Student: The target is a sugar transporter from a Deltaproteobacteria bacterium, with this sequence: MAPADPRHDRLPRGLLRTPARGSSGRRVGPRNGLPYRIHVGDTLDVRFYSTPELNTKATVRSDGKISLELVGDIEAAAQTPEAFAKILGARYARELRNPTVTVVVQSFGGQVFVAGEVKRPTAISFAHGMTALQAIASAGGFRDTANLHGVVLMRVSNGEYRPHRLALNSAVTGKDLSSDLQLQPADVLYVPRTGIAEVNLIVDQYVKKVLPDLPYIPPIF

The starting design is a 63-residue minibinder: SPDKNYTPEELIERAKERIKERLEKLRDEGGFKGPDGEPDYKLMEFIYIVALPYFKYKLAQQQ

Where do they meet?

Tutor: The binder's first helix lies against target Val210 and Pro212, and the loop after it reaches target Arg193 and Tyr206. Its second helix covers a largely hydrophobic surface of strands and helix, including target Met154, Val188, Tyr190 and Val203. Every residue we discuss above position 100 belongs to the target, and the rest belong to the binder. All structures and binding effects here are computed predictions, not measurements.

Student: What does Tyr54Leu do?

Tutor: Tyr54, in the second helix, touches target Val156, Tyr161 and Leu211 and hydrogen-bonds to the Gly159 backbone. The mutant ranks about level with the parent, meaning the best design so far, so it is not kept. Leucine retains the packing without that bond, and binder Asp40 loses its salt bridge to target Arg193. The aromatic ring appears dispensable.

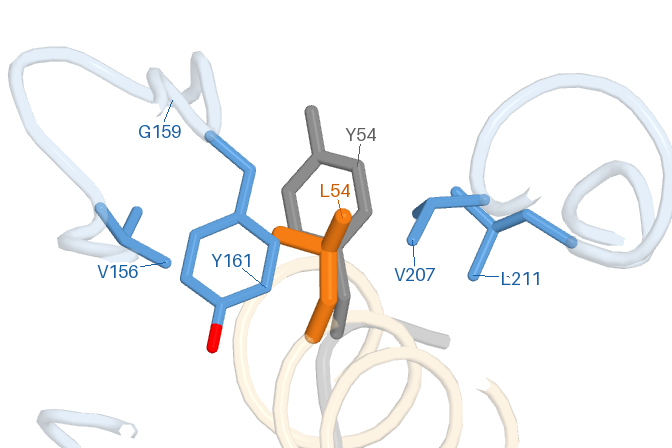
Tyr54Leu near target Val156, Gly159, Tyr161 and Leu211, with the old side chain gray, the new one orange and target residues blue. These views use one predicted model apiece and draw its polar contacts as dashes; the text goes by what most predictions agree on, which may be fewer bonds.

Student: And Asp3Glu?

Tutor: Asp3 sits in the binder's N-terminal loop, with no stable target contact. The modelled interaction is essentially unchanged. Glutamate carries the same charge on a longer arm and finds no partner either.

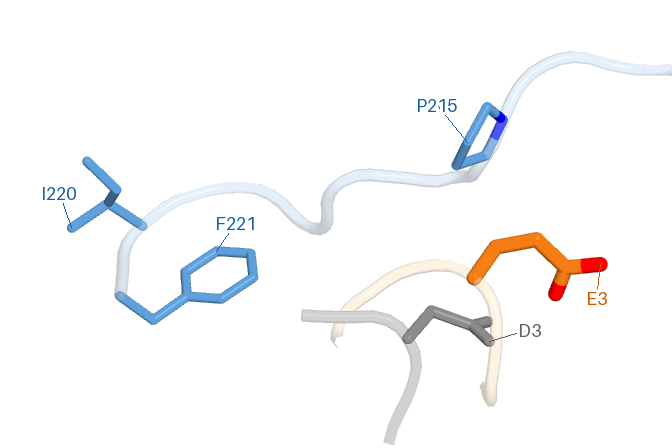
Asp3Glu, shown with target Pro215, Ile220 and Phe221.

Student: What about reversing the neighboring charge with Lys4Glu?

Tutor: Lys4 also has no lasting hold on the target. The substitution is computed to be neutral. Glutamate stays unengaged, which may be why the charge matters little, although binder Tyr57 loses contact with target Val156.

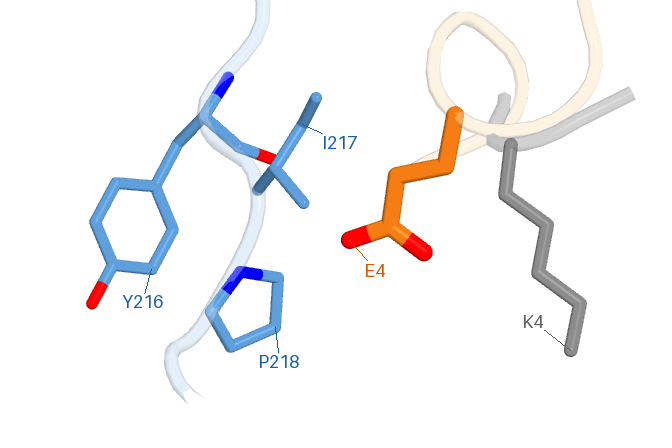
Lys4Glu with target Tyr216, Ile217 and Pro218, the old binder overlaid on the new pose.

Student: How does Phe55Ala fare?

Tutor: Phe55, in the second helix, rests against target Pro212. This mutant ranks lower, and the parent stays. Its placement is uncertain, so new contacts cannot be described. Aromatic rings stack well on proline, and alanine is probably too small to replace that surface.

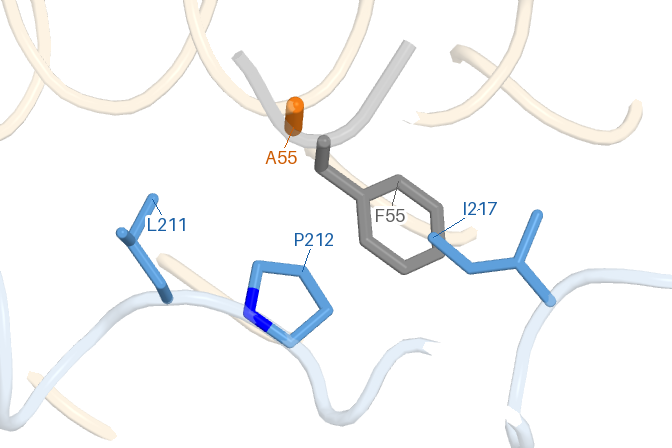
Phe55Ala beside target Leu211, Pro212 and Ile217.

Student: What happens with Gln62Trp?

Tutor: Gln62, near the end of the second helix, only grazes target Leu214 and Ile217. The ranking hardly moves. Tryptophan lies against both and against Pro215, while binder Lys58 loses its contact with Leu214. The gain and loss may offset each other.

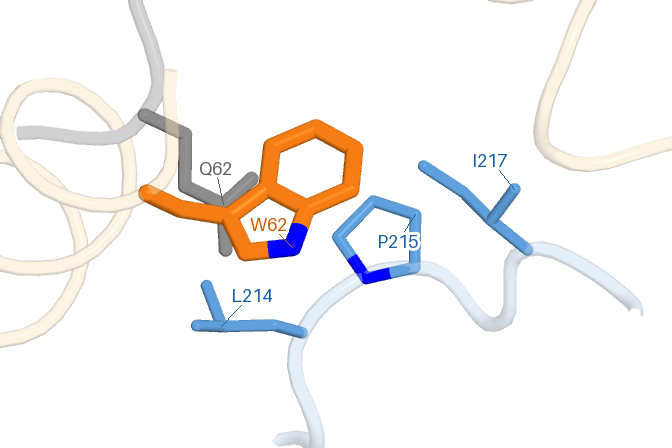
Gln62Trp with target Leu214, Pro215 and Ile217, the old binder overlaid on the new pose.

Student: And Lys42Asp?

Tutor: Lys42, in the second helix, touches target Gly116 and forms a salt bridge with Glu117, though it also sits near the positive Arg143. The modelled interaction gets weaker, and no reliable pose emerges. Aspartate might suit Arg143, but it would turn attraction to Glu117 into repulsion, which seems to matter more.

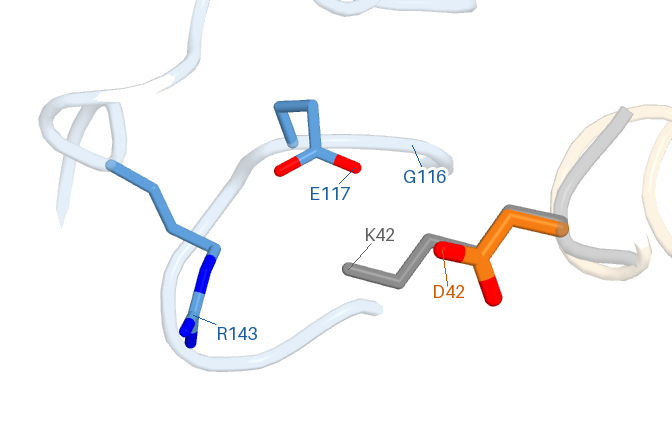
Lys42Asp overlaid on the parent's pose, with target Gly116, Glu117 and Arg143.

Student: What does Asp3Gly do?

Tutor: It removes a side chain that has no regular target partner. Mutant and parent rank about equally. Glycine forms no steady contact, and any added flexibility seems tolerated here.

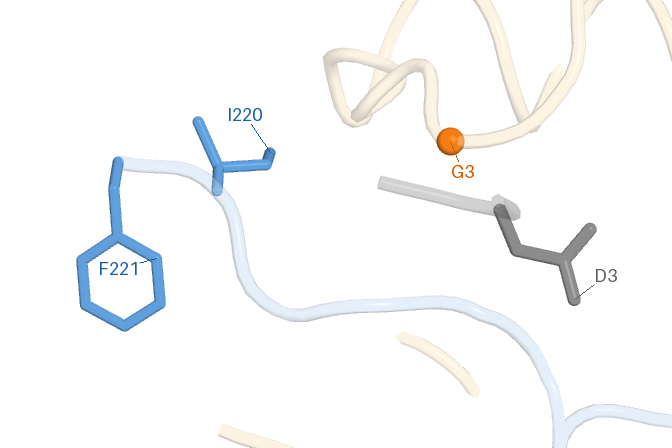
Asp3Gly, shown with target Ile220 and Phe221.

Student: How about Gly34Lys?

Tutor: Gly34, in the loop between the helices, just brushes target Arg193. The computed effect is negligible, so the starting design is still the parent. Lysine lies along Arg193, and the backbone of binder Lys33 gains a hydrogen bond to that residue. However, binder Phe32 loses its backbone bond to Tyr206, and Val50 leaves Val188, suggesting an even trade.

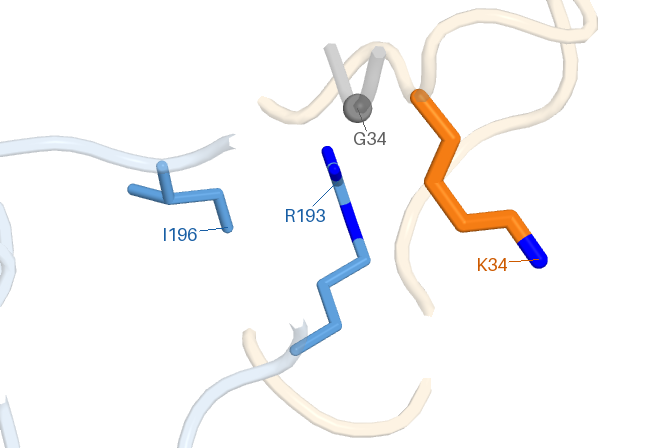
Gly34Lys near target Arg193 and Ile196.

Student: What about Tyr54Gln?

Tutor: This again replaces the tyrosine that contacts target Val156, Tyr161, Leu211 and the Gly159 backbone. The mutant outperforms the parent in silico and takes its place. Glutamine touches target Glu160 and Leu211. Elsewhere, the backbone of binder Leu43 gains a hydrogen bond to Tyr190, while Val50 loses Val188 and Tyr57 loses Val156. Since leucine makes no difference, removing the ring is unlikely to be the whole explanation. A flexible, polar amide may better suit this partly polar edge of the site.

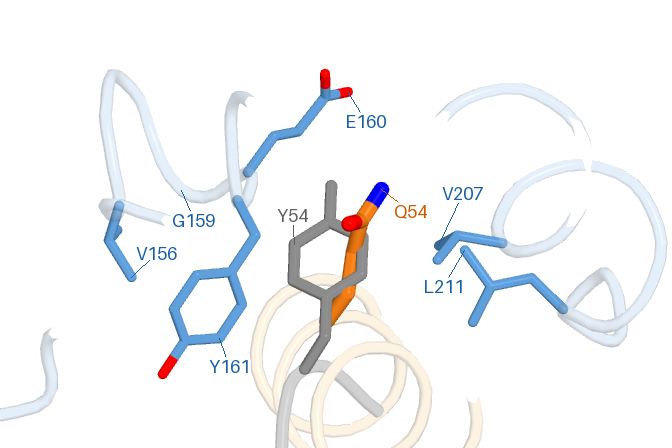
Tyr54Gln among target Val156, Gly159, Glu160, Tyr161 and Leu211.

Student: With Gln54 in place, what does Phe46Glu do?

Tutor: Phe46, in the second helix, nestles among target Met154, Val188, Tyr190 and Val203. The substitution is computed to be highly unfavorable and is dropped. There is no dependable pose, but burying a charge in that hydrophobic patch would probably be costly, on top of losing the ring's packing.

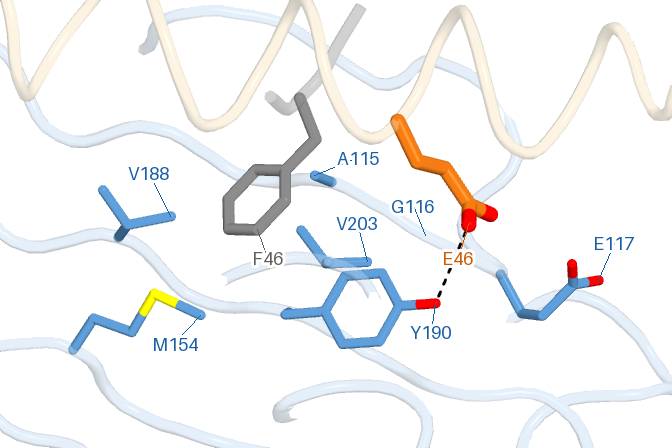
Phe46Glu among target Met154, Val188, Tyr190 and Val203.

Student: And Lys4Val?

Tutor: Lys4 has no consistent contact to give up, and the mutant ranks about where the parent does. The pose shifts, yet valine does not settle on the target. Like glutamate here, it seems to have nothing to engage.

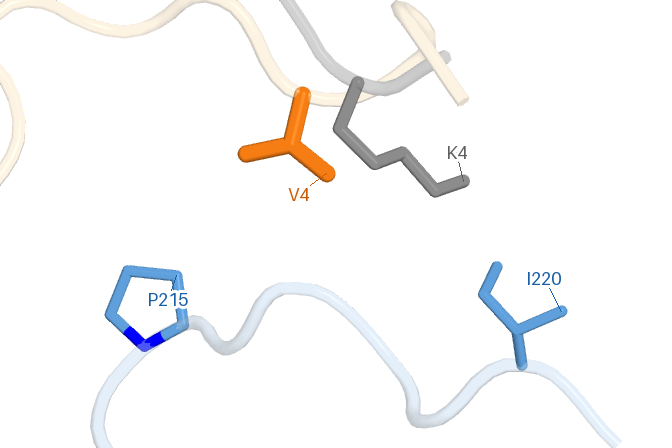
Lys4Val, shown with target Pro215 and Ile220.

Student: What comes of Leu23Phe?

Tutor: Leu23, in the first helix, sits against target Val210. The mutant underperforms in silico, so leucine stays. Phenylalanine only skims Val210, and the binder shifts. Its Gln54 and Tyr57 gain contacts on the target's strands, but Leu26 and Phe32 lose packing and a hydrogen bond, respectively, with Tyr206, and Val50 loses Val207. The bulkier ring may lever the binder away from the target's helix.

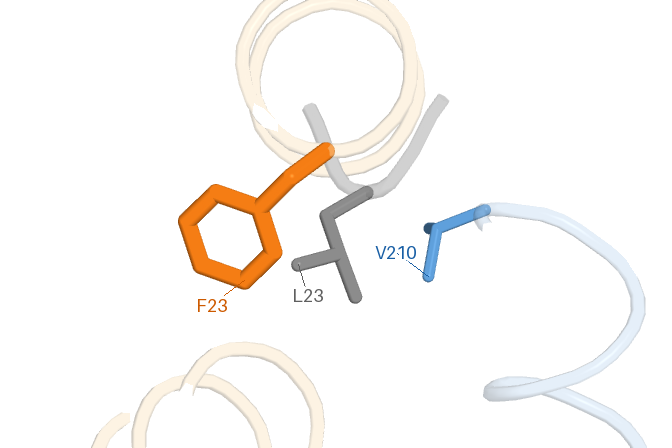
Leu23Phe beside target Val210.

Student: How does Asp36Pro do?

Tutor: Asp36, in the connecting loop, makes a salt bridge with target Arg193. The modelled interaction gets much weaker, and the binder cannot be placed with confidence. Proline removes the charge and restricts the backbone, and either could be responsible.

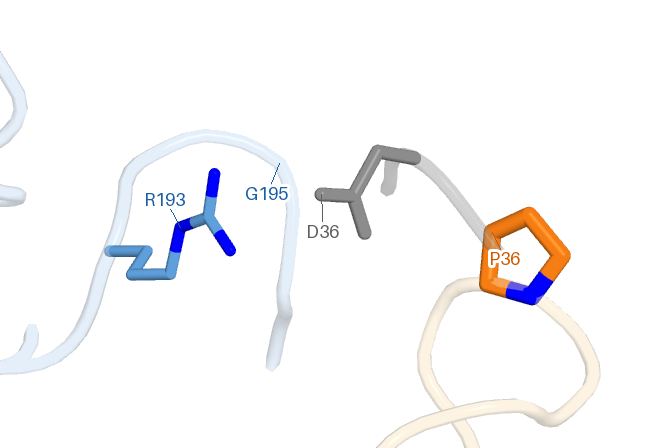
Asp36Pro overlaid on the parent's pose, with target Arg193 and Gly195.

Student: What about Arg22Asn?

Tutor: Arg22, in the first helix, touches target Val210 and hydrogen-bonds to the Leu211 backbone. This mutant ranks far higher and becomes the parent. Asparagine still touches Val210 and now bonds to that residue's backbone. The pose shifts, adding packing between binder Lys42 and Glu117, Ile47 and Val210, and Tyr57 and Val156, while Leu43 loses its bond to Tyr190. The shorter side chain plausibly lets the helices seat more snugly.

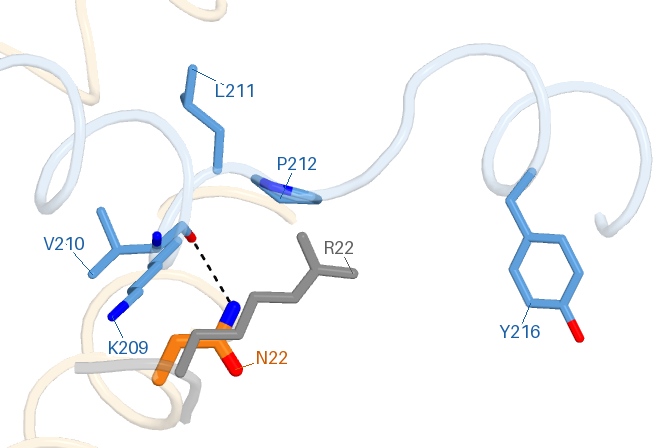
Arg22Asn near target Lys209, Val210, Leu211 and Pro212.

Student: And Arg18Phe, on that parent?

Tutor: Arg18, a turn earlier in the same helix, leans on target Pro212. The mutant underperforms by a wide margin in silico and is set aside, with no trustworthy pose. A ring could in principle suit proline, so the contacts do not explain this. Arginine's flexibility or charge may matter.

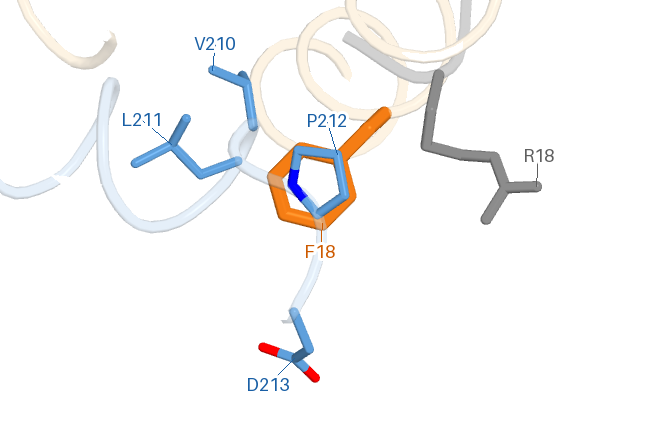
Arg18Phe overlaid on the parent's pose, with target Val210, Leu211, Pro212 and Asp213.

Student: What does Asp3Tyr do?

Tutor: Asp3 still lacks a steady partner. The modelled interaction is about as strong as before, and the parent is retained. Tyrosine does reach target Tyr216, but this peripheral contact apparently adds little.

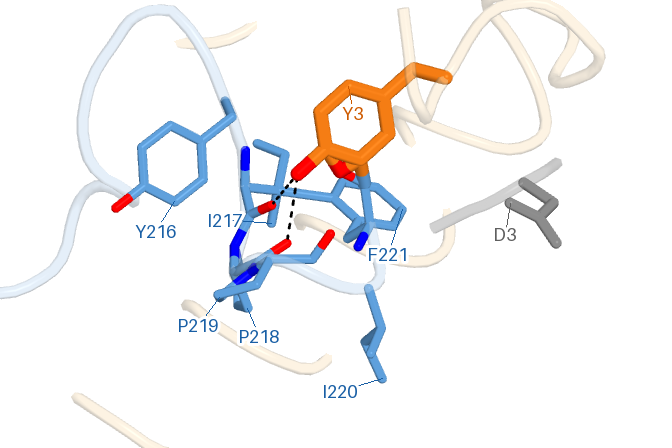
Asp3Tyr with target Tyr216, Ile217 and Pro218, the old binder overlaid on the new pose.

Student: Which design is best overall?

Tutor: Arg22Asn/Tyr54Gln, which ranks far above the start and has a confidently predicted interface. In this complex, Gln54 also hydrogen-bonds to the backbones of target Gly159 and Tyr161. Its sequence is: SPDKNYTPEELIERAKERIKENLEKLRDEGGFKGPDGEPDYKLMEFIYIVALPQFKYKLAQQQ

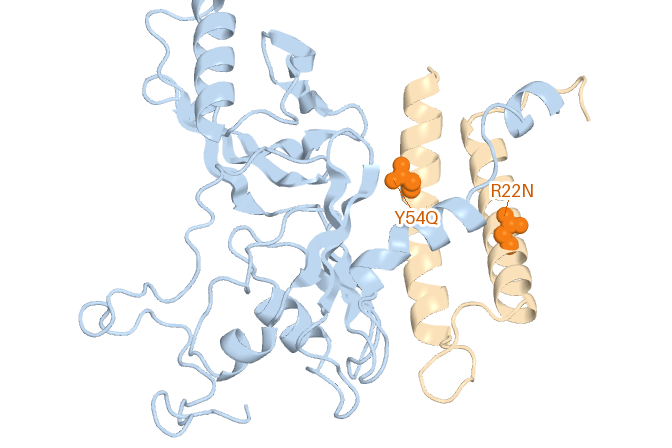
The whole final complex, with the target pale blue, the binder pale orange and the Arg22Asn/Tyr54Gln side chains as orange spheres.

Student: So what does this target want from a binder?

Tutor: The predictions favor a well-fitted hydrophobic center: Phe46 in the patch around target Met154 and Tyr190, Leu23 against Val210, and Phe55 on Pro212. Binder Ile47 and Val50 also pack centrally, though no substitution tests them. Around that center, the predictions favor complementary charges, with Asp36 facing target Arg193 and Lys42 facing Glu117, and keeping Arg18 beside Pro212. The computed gains come from neutral amides, Asn22 and Gln54, within reach of the target's backbone.

They argue against a charge at binder position 46, an acid at 42, proline at 36, phenylalanine at 18 or 23, and trimming position 55 to alanine. The substitutions at 3, 4, 34 and 62 make little predicted difference, even when they add a contact.